# Reshaping a minibinder against an Actinomycetes ABM domain

An arginine sits on a loop of the target, an ABM domain-containing protein from Actinomycetes, offering both a positive charge and a long stem to pack against. Beside it runs a stretch rich in proline and alanine. A 63-residue minibinder meets this surface mainly through a loop and its second and third helices.

Target sequence: MPVTVTLELRIKPEAVGAARDVLGRALQDTRAFDGNLGTDVLVDEDDEAHWLIYELWDTVEHDEAYRSFRAGPGRITELPPLLAAPPVKIRYTTTDI

Starting binder: EPEYTPRQQIIVDLVEEGKPEAFGFGDAEDLELFKESQFEYVDGMSDEEFEETVEEWREILSR

Predicted structure:
């Protein structure tokens, strides 16, 4: 069953440029990762430092394999220092309404 | 163990209250990197900005 993952980021205002560079490189790996069906970065029109990463995964297992990659060899060590608040990650399933 | 400023101590306590998943991090190493990066950032804020930051973090923890 496909799943959607959102990762809400609040970036330090002075770090928005650095965050674009870091995620620009890291998301190439994300989009190429087995089971990724698409990944978009959405920016709040009223706050350029408020982003939503919108990821679609073929299965929960693919999402979990990707997360393990980021907790090991794929760690994005440059990203956590750029954040002004803890990220919020939510995984959704699709309802048939 | 380094001495923390009053603001830094509040941040450390909030981080220790939450697990990495509660803060949307993949593991404890990411959370540690985030925590360490906050010290100068929060010390440079106005009092109002810091109170809003703490309120936002507590909201995230309550999820």
């Amino acid at each position: 069953m496909p799943v959607t993952v959102t990762l809400e980021l609040r970036i330090k205002p002075e770090a928005v440029g650095a965050a674009r560079d870091v995620l620009g490189r890291a998301l190439q790996d994300t989009r190429a990762f087995d089971g990724n069906l698409g990944t978009d970065v959405l920016v709040d029109e009223d706050d350029e430092a408020h982003w939503l990463i919108y990821e679609l995964w073929d299965t929960v297992e693919h999402d979990e394999a990707y997360r393990s990659f980021r907790a090991g060899p794929g760690r994005i060590t440059e990203l956590p220092p750029l954040l002004a608040a803890p990220p919020v990650k939510i995984r959704y399933t699709t309802t048939d309404i | 163990e380094p001495e923390y400023t009053p603001r830094q101590q509040i941040i450390v306590d909030l981080v220790e209250e939450g697990k990495p998943e509660a803060f949307g991090f993949g593991d404890a190493e990411d959370l540690e990197l985030f925590k360490e990066s906050q010290f100068e950032y929060v010390d440079g804020m106005s009092d109002e900005e810091f109170e809003e930051t703490v309120e936002e973090w507590r909201e995230i923890l309550s999820r």

Every structure and outcome here comes from computation, so each is a plausible prediction that no experiment has checked. Each variant is built from and compared with the reference, the best design up to that point. All replacements are in the binder.

## D30L and E56L

Looking at D30L and E56L, the predicted binding verdict is favorable. In helix 2, D30 forms a salt bridge with the target's R75 and touches P80; leucine instead lies against R75, T77 and P80. In helix 3, L56 gives up a salt bridge to the target's R10 but still rests on it, and also reaches A85.

Nonpolar packing around these arginines may be worth more than exposed charge pairs, though neither replacement is tested alone. Both carry forward into the new reference.

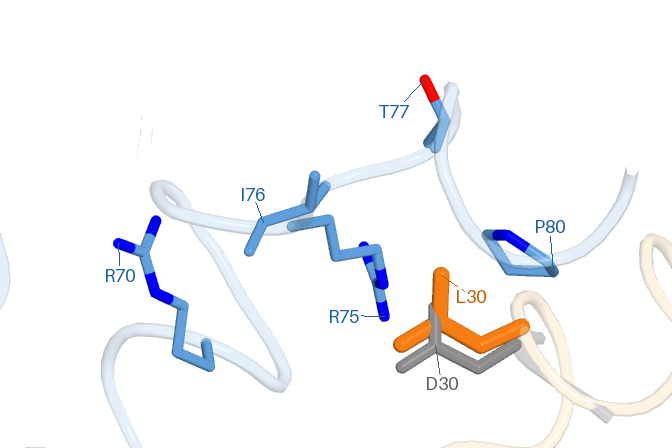
D30L beside target R75, T77 and P80, with the old side chain in gray, the new one in orange and target residues in blue. The close-ups each come from a single predicted structure, whose polar contacts are dashed; only those that persist from model to model count as bonds in the text.

## F25Y and F34Y

With F25Y and F34Y, the modelled complex seems much more loosely bound. In the binder's loop, F25 contacts the target's P80, L83 and P87, while F34 in helix 2 covers P80, L83, A85 and P86. Y25 shifts toward target T77 and hydrogen bonds to its backbone, and of the old partners both tyrosines keep only P80.

The added hydroxyls probably suit this nonpolar patch poorly, displacing the binder.

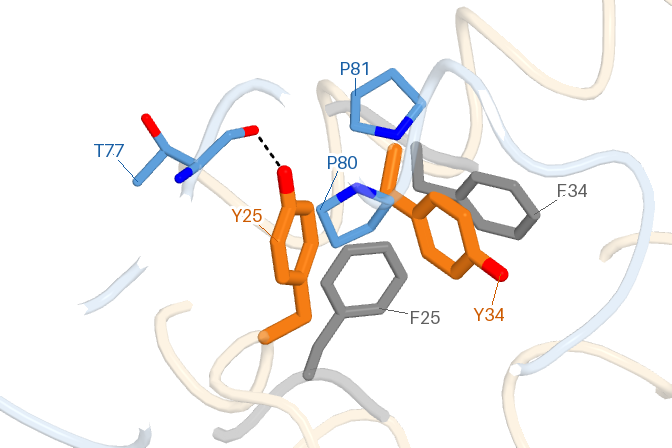
F25Y and F34Y near target T77, P80 and P81, with the old binder laid onto the new pose.

## F34W and R63F

With F34W and R63F introduced, the predicted affinity falls. W34 keeps the phenylalanine's partners and adds a hydrogen bond to the backbone of target L83. At the binder's C terminus, R63 pairs with the target's E8 and touches V88, whereas F63 finds no lasting partner.

That loss could explain the decline, though the bulkier ring at 34 may also carry a cost.

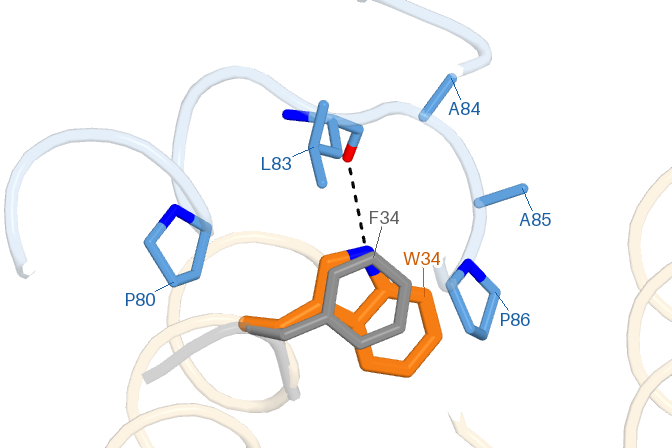
F34W with target P80, L83, A84, A85 and P86.

## F25L and E29D

With F25L and E29D, this binder is expected to grip the target about the same. The smaller L25 keeps target P87 but lets go of P80 and L83. In helix 2, shortening E29 to aspartate removes its salt bridge and leaves it only grazing target R75.

The lost contacts do not explain the even result, and the reference stays as it is.

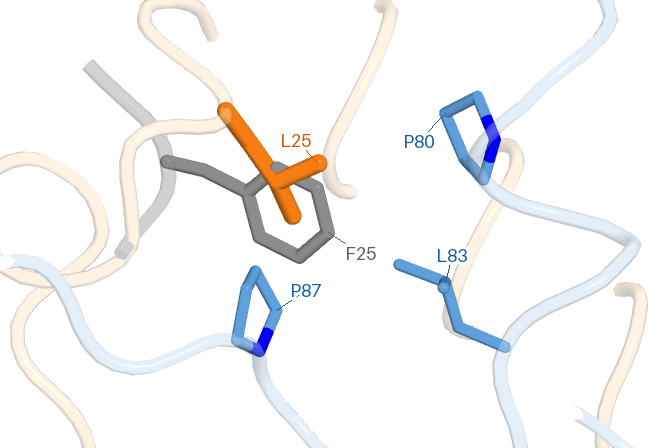
F25L with target P80, L83 and P87.

## L30P and F34M

For L30P and F34M, the computed verdict is strongly unfavorable. In the reference, these helix 2 positions cover the target from R75 to P86. The variant cannot be placed reliably on the target, so its contacts are unknown.

Proline lacks the backbone NH that a helix uses for hydrogen bonding, and methionine swaps a rigid ring for a flexible chain. Either could unsettle the interface.

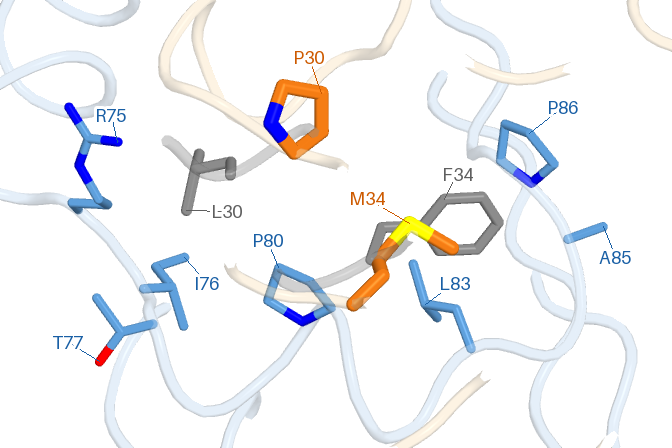
L30P and F34M with target R75, T77, P80, L83 and P86.

## L30D and T53Q

With L30D and T53Q, the predicted complex seems far more loosely bound. D30 regains its salt bridge to target R75 but gives up leucine's packing against R75 and T77. In helix 3, T53 hardly reaches target A84, while Q53 hydrogen bonds to its backbone.

New polar bonds do not guarantee a gain. The result fits a preference for leucine at 30, but glutamine may share the blame.

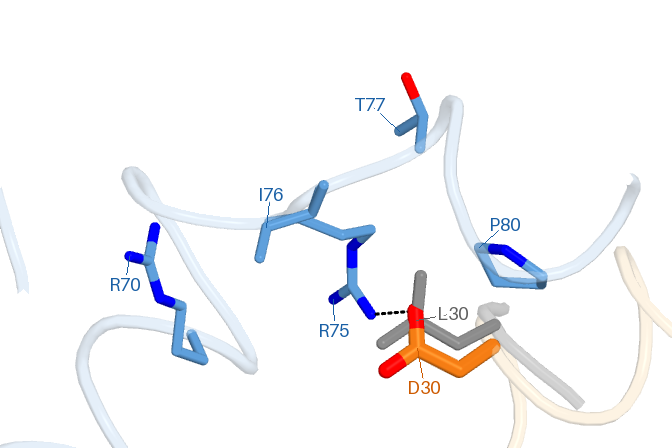
L30D with target R75, T77 and P80.

## L14F and E16K

With L14F and E16K introduced, the computed affinity holds steady. Both positions lie in helix 1 and make no consistent contact with the target before or after. That is probably why a larger side chain and a reversed charge matter so little. Neither is kept.

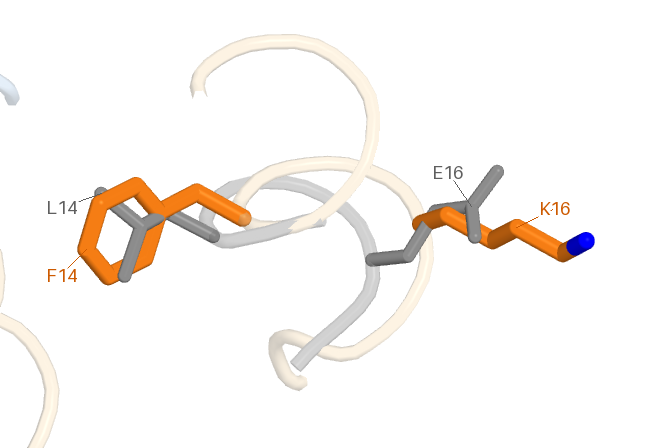
L14F and E16K, with no target residue close enough to be drawn.

## L30I and Y41M

With L30I and Y41M, this binder is predicted to grip the target worse. I30 meets the same target residues as leucine: R75, T77 and P80. Farther along helix 2, M41 lies against the target's K12 and A84, as the tyrosine does.

The contacts alone offer no explanation. Isoleucine's branching near the backbone is less comfortable in a helix, and methionine lacks tyrosine's broad face, so either might contribute.

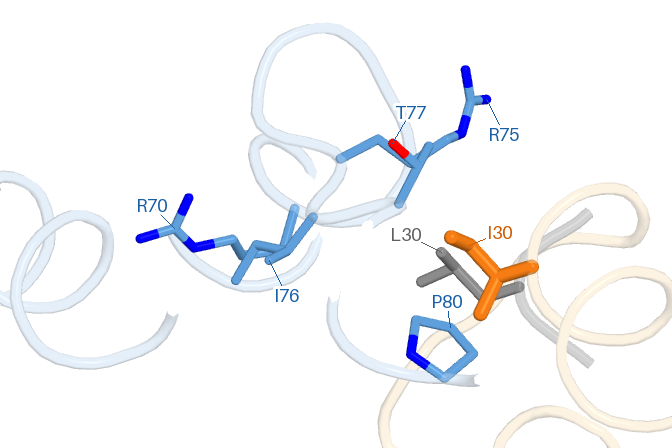
L30I with target R75, T77 and P80.

## L30I and Q38W

Looking at L30I and Q38W, the modelled verdict is heavily unfavorable. This time I30 loses target T77. In helix 2, W38 preserves glutamine's hydrogen bond to the backbone of target L83 and adds packing against K12 and A84.

Meanwhile, the binder's S37 loses its backbone hydrogen bond to target K12, and its Y41 and I60 part from target A84 and V88, respectively. The large indole may crowd its neighbors, on top of any cost from isoleucine.

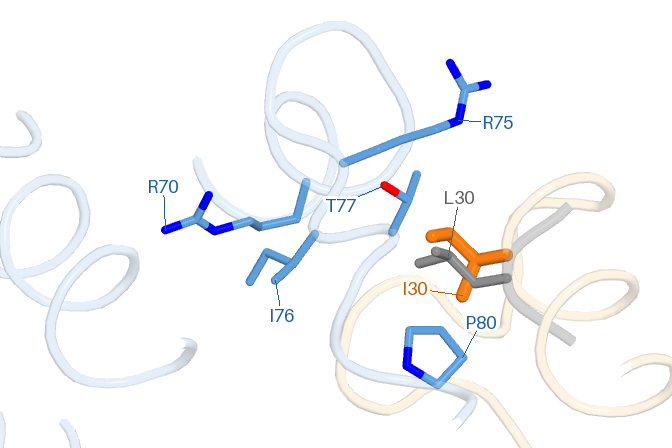
L30I near target R70, R75, I76, T77 and P80.

## T53H and I60V

With T53H and I60V, the modelled complex seems more tightly bound. Where threonine only brushes target A84, H53 packs against it and hydrogen bonds to its backbone. Also in helix 3, the smaller V60 keeps target P86 and releases V88.

The binder's S37 now bonds to target K12 through its side chain instead of its backbone, and gains a hydrogen bond to the backbone of target P81. Histidine plausibly fills a gap while valine lets the helices settle, but their shares cannot be separated. Both join the reference.

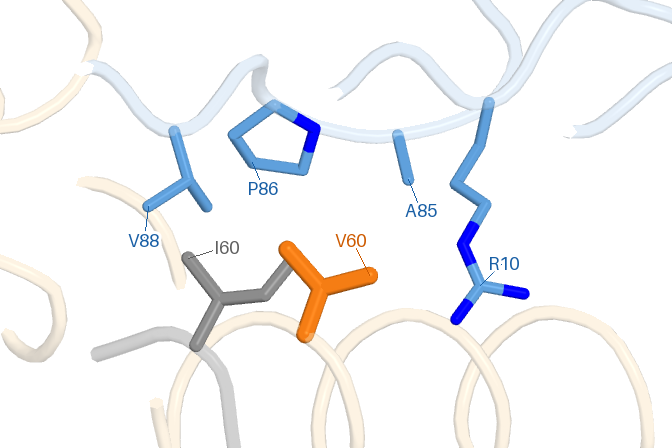
I60V with target R10, A85, P86 and V88.

## G24S and F25L

With G24S and F25L introduced, the expected affinity drops. In the binder's loop, S24 turns glycine's faint contact with target K89 into a hydrogen bond to its backbone, while L25 retains only target P87. The binder's F23 also leaves P87, and its E59 loses a salt bridge to target R10.

Since F25L is tolerated alongside E29D, suspicion falls on serine, which may restrict a loop that relies on glycine's flexibility.

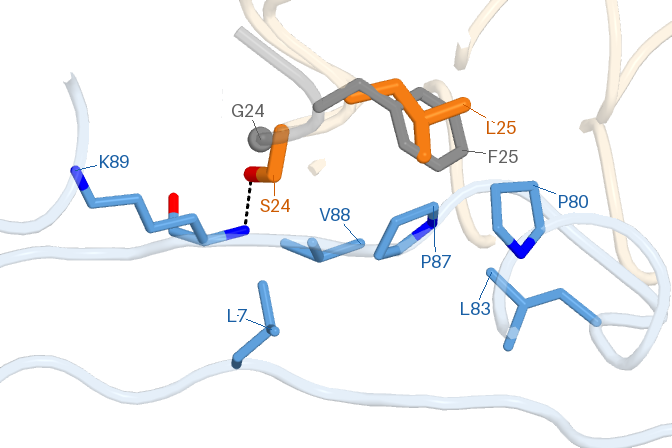
G24S and F25L with target P80, L83, P87 and K89.

## F25L and E52R

With F25L and E52R, the binder's predicted grip is about the same. L25 holds the target's P80 and P87 but not L83, and binder F23 slips off P87. Position 52, in helix 3, has no stable target partner with either charge.

Leucine again looks like an adequate substitute at 25, but the reference is unchanged.

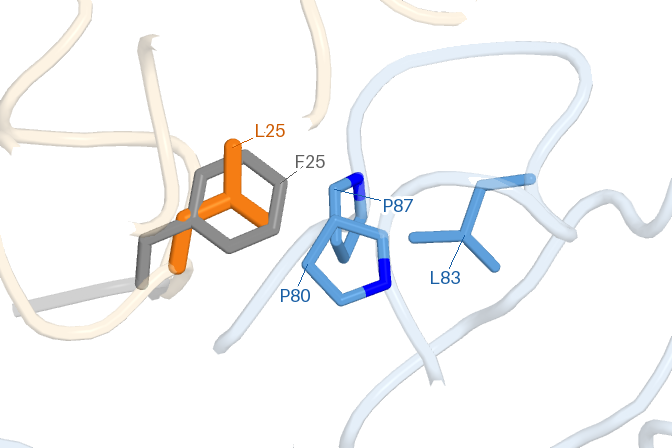
F25L beside target P80, L83 and P87.

## L14F and L33I

Looking at L14F and L33I, the computed binding verdict is neutral. Position 14 still sits outside the interface. In helix 2, I33 extends leucine's contact with target T77 to P80 and P81. Elsewhere, binder F23 loses target P87, and binder V60 moves from target P86 to A85.

These shifts may simply cancel, and neither replacement carries forward.

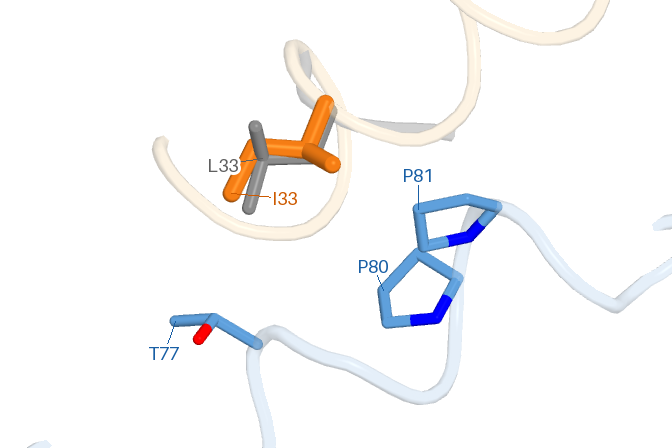
L33I with target T77, P80 and P81.

## F25I and R63P

With F25I and R63P, the complex is predicted to be more loosely bound. I25 reaches target P87 but misses P80 and L83. P63 removes arginine's close approach to the like-charged target R10, but also its salt bridge to target E8. The bridge between binder E59 and R10 disappears too.

Thinner loop packing and lost charge pairs near the C terminus are both plausible causes.

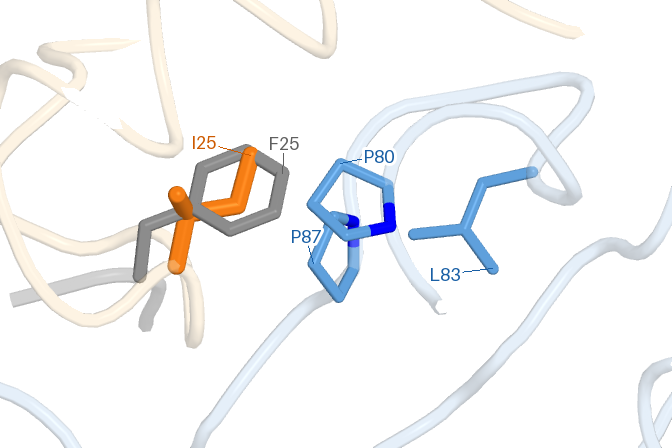
F25I with target P80, L83 and P87.

## E29Q and H53K

With E29Q and H53K introduced, the modelled affinity falls sharply. Q29 trades the salt bridge with target R75 for a hydrogen bond and packing. K53 still bonds to the backbone of target A84 but no longer packs against it. The binder's S37 loses its hydrogen bonds to target K12 and P81, and its Q38 loses the bond to A84.

Because the E29D variant sheds the same salt bridge without apparent harm, losing histidine is the likelier cause, though this is not isolated.

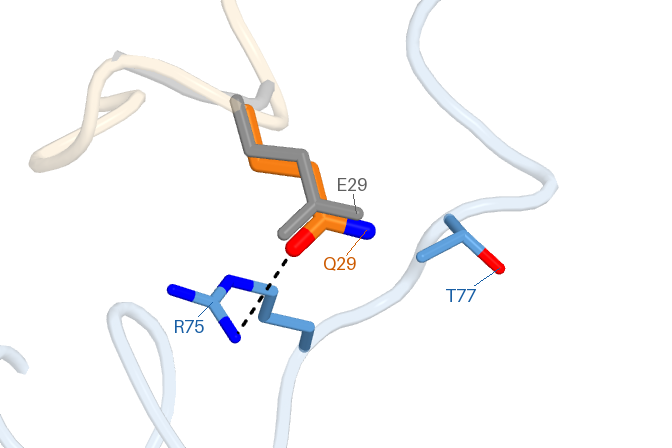
E29Q with target R75 and T77.

## F25L and L33I

With F25L and L33I, this binder is expected to hold the target about as well as the reference. L25 gives up target L83 while keeping P80 and P87, and I33 adds target P81 to T77. Each replacement also appears in an earlier neutral variant, and combining them brings no gain, so neither is kept.

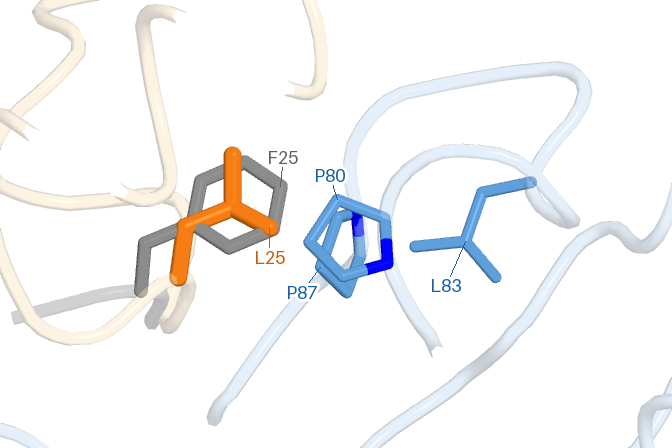
F25L near target P80, L83 and P87.

## The final design

The best design overall is the T53H and I60V variant, which also carries D30L and E56L. It is predicted to bind far better than the starting binder, and its interface is modelled with confidence.

Final binder: EPEYTPRQQIIVDLVEEGKPEAFGFGDAELLELFKESQFEYVDGMSDEEFEEHVELWREVLSR

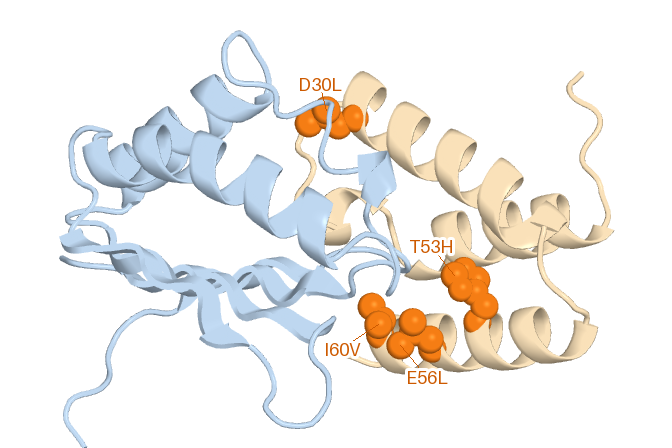
The whole final complex, with the target in pale blue, the binder in pale orange and the side chains changed by D30L, T53H, E56L and I60V as orange spheres.

## What this target wants from a binder

The predictions favor a nonpolar core, with the binder's F23, F25, F34 and W57 covering the target from P80 to P87. Leucine can serve at 25, while no variant that replaces F34 matches its reference. Beside the target's R75 and R10, the favored pair is leucine at binder positions 30 and 56, with salt bridges left to the surrounding D27, E29, E59 and R63.

The target's backbone at P81, L83 and A84 accepts hydrogen bonds from the binder's S37, Q38, H53 and W57. Histidine at 53, which both bonds and packs, is favored together with valine at 60.

The predictions disfavor variants with tyrosines at 25 and 34, aspartate, proline or isoleucine at 30, tryptophan at 38, methionine at 41, or glutamine or lysine at 53, as well as those that lose G24 or R63. These replacements all come in pairs, so each warning is firmest for the combination tried.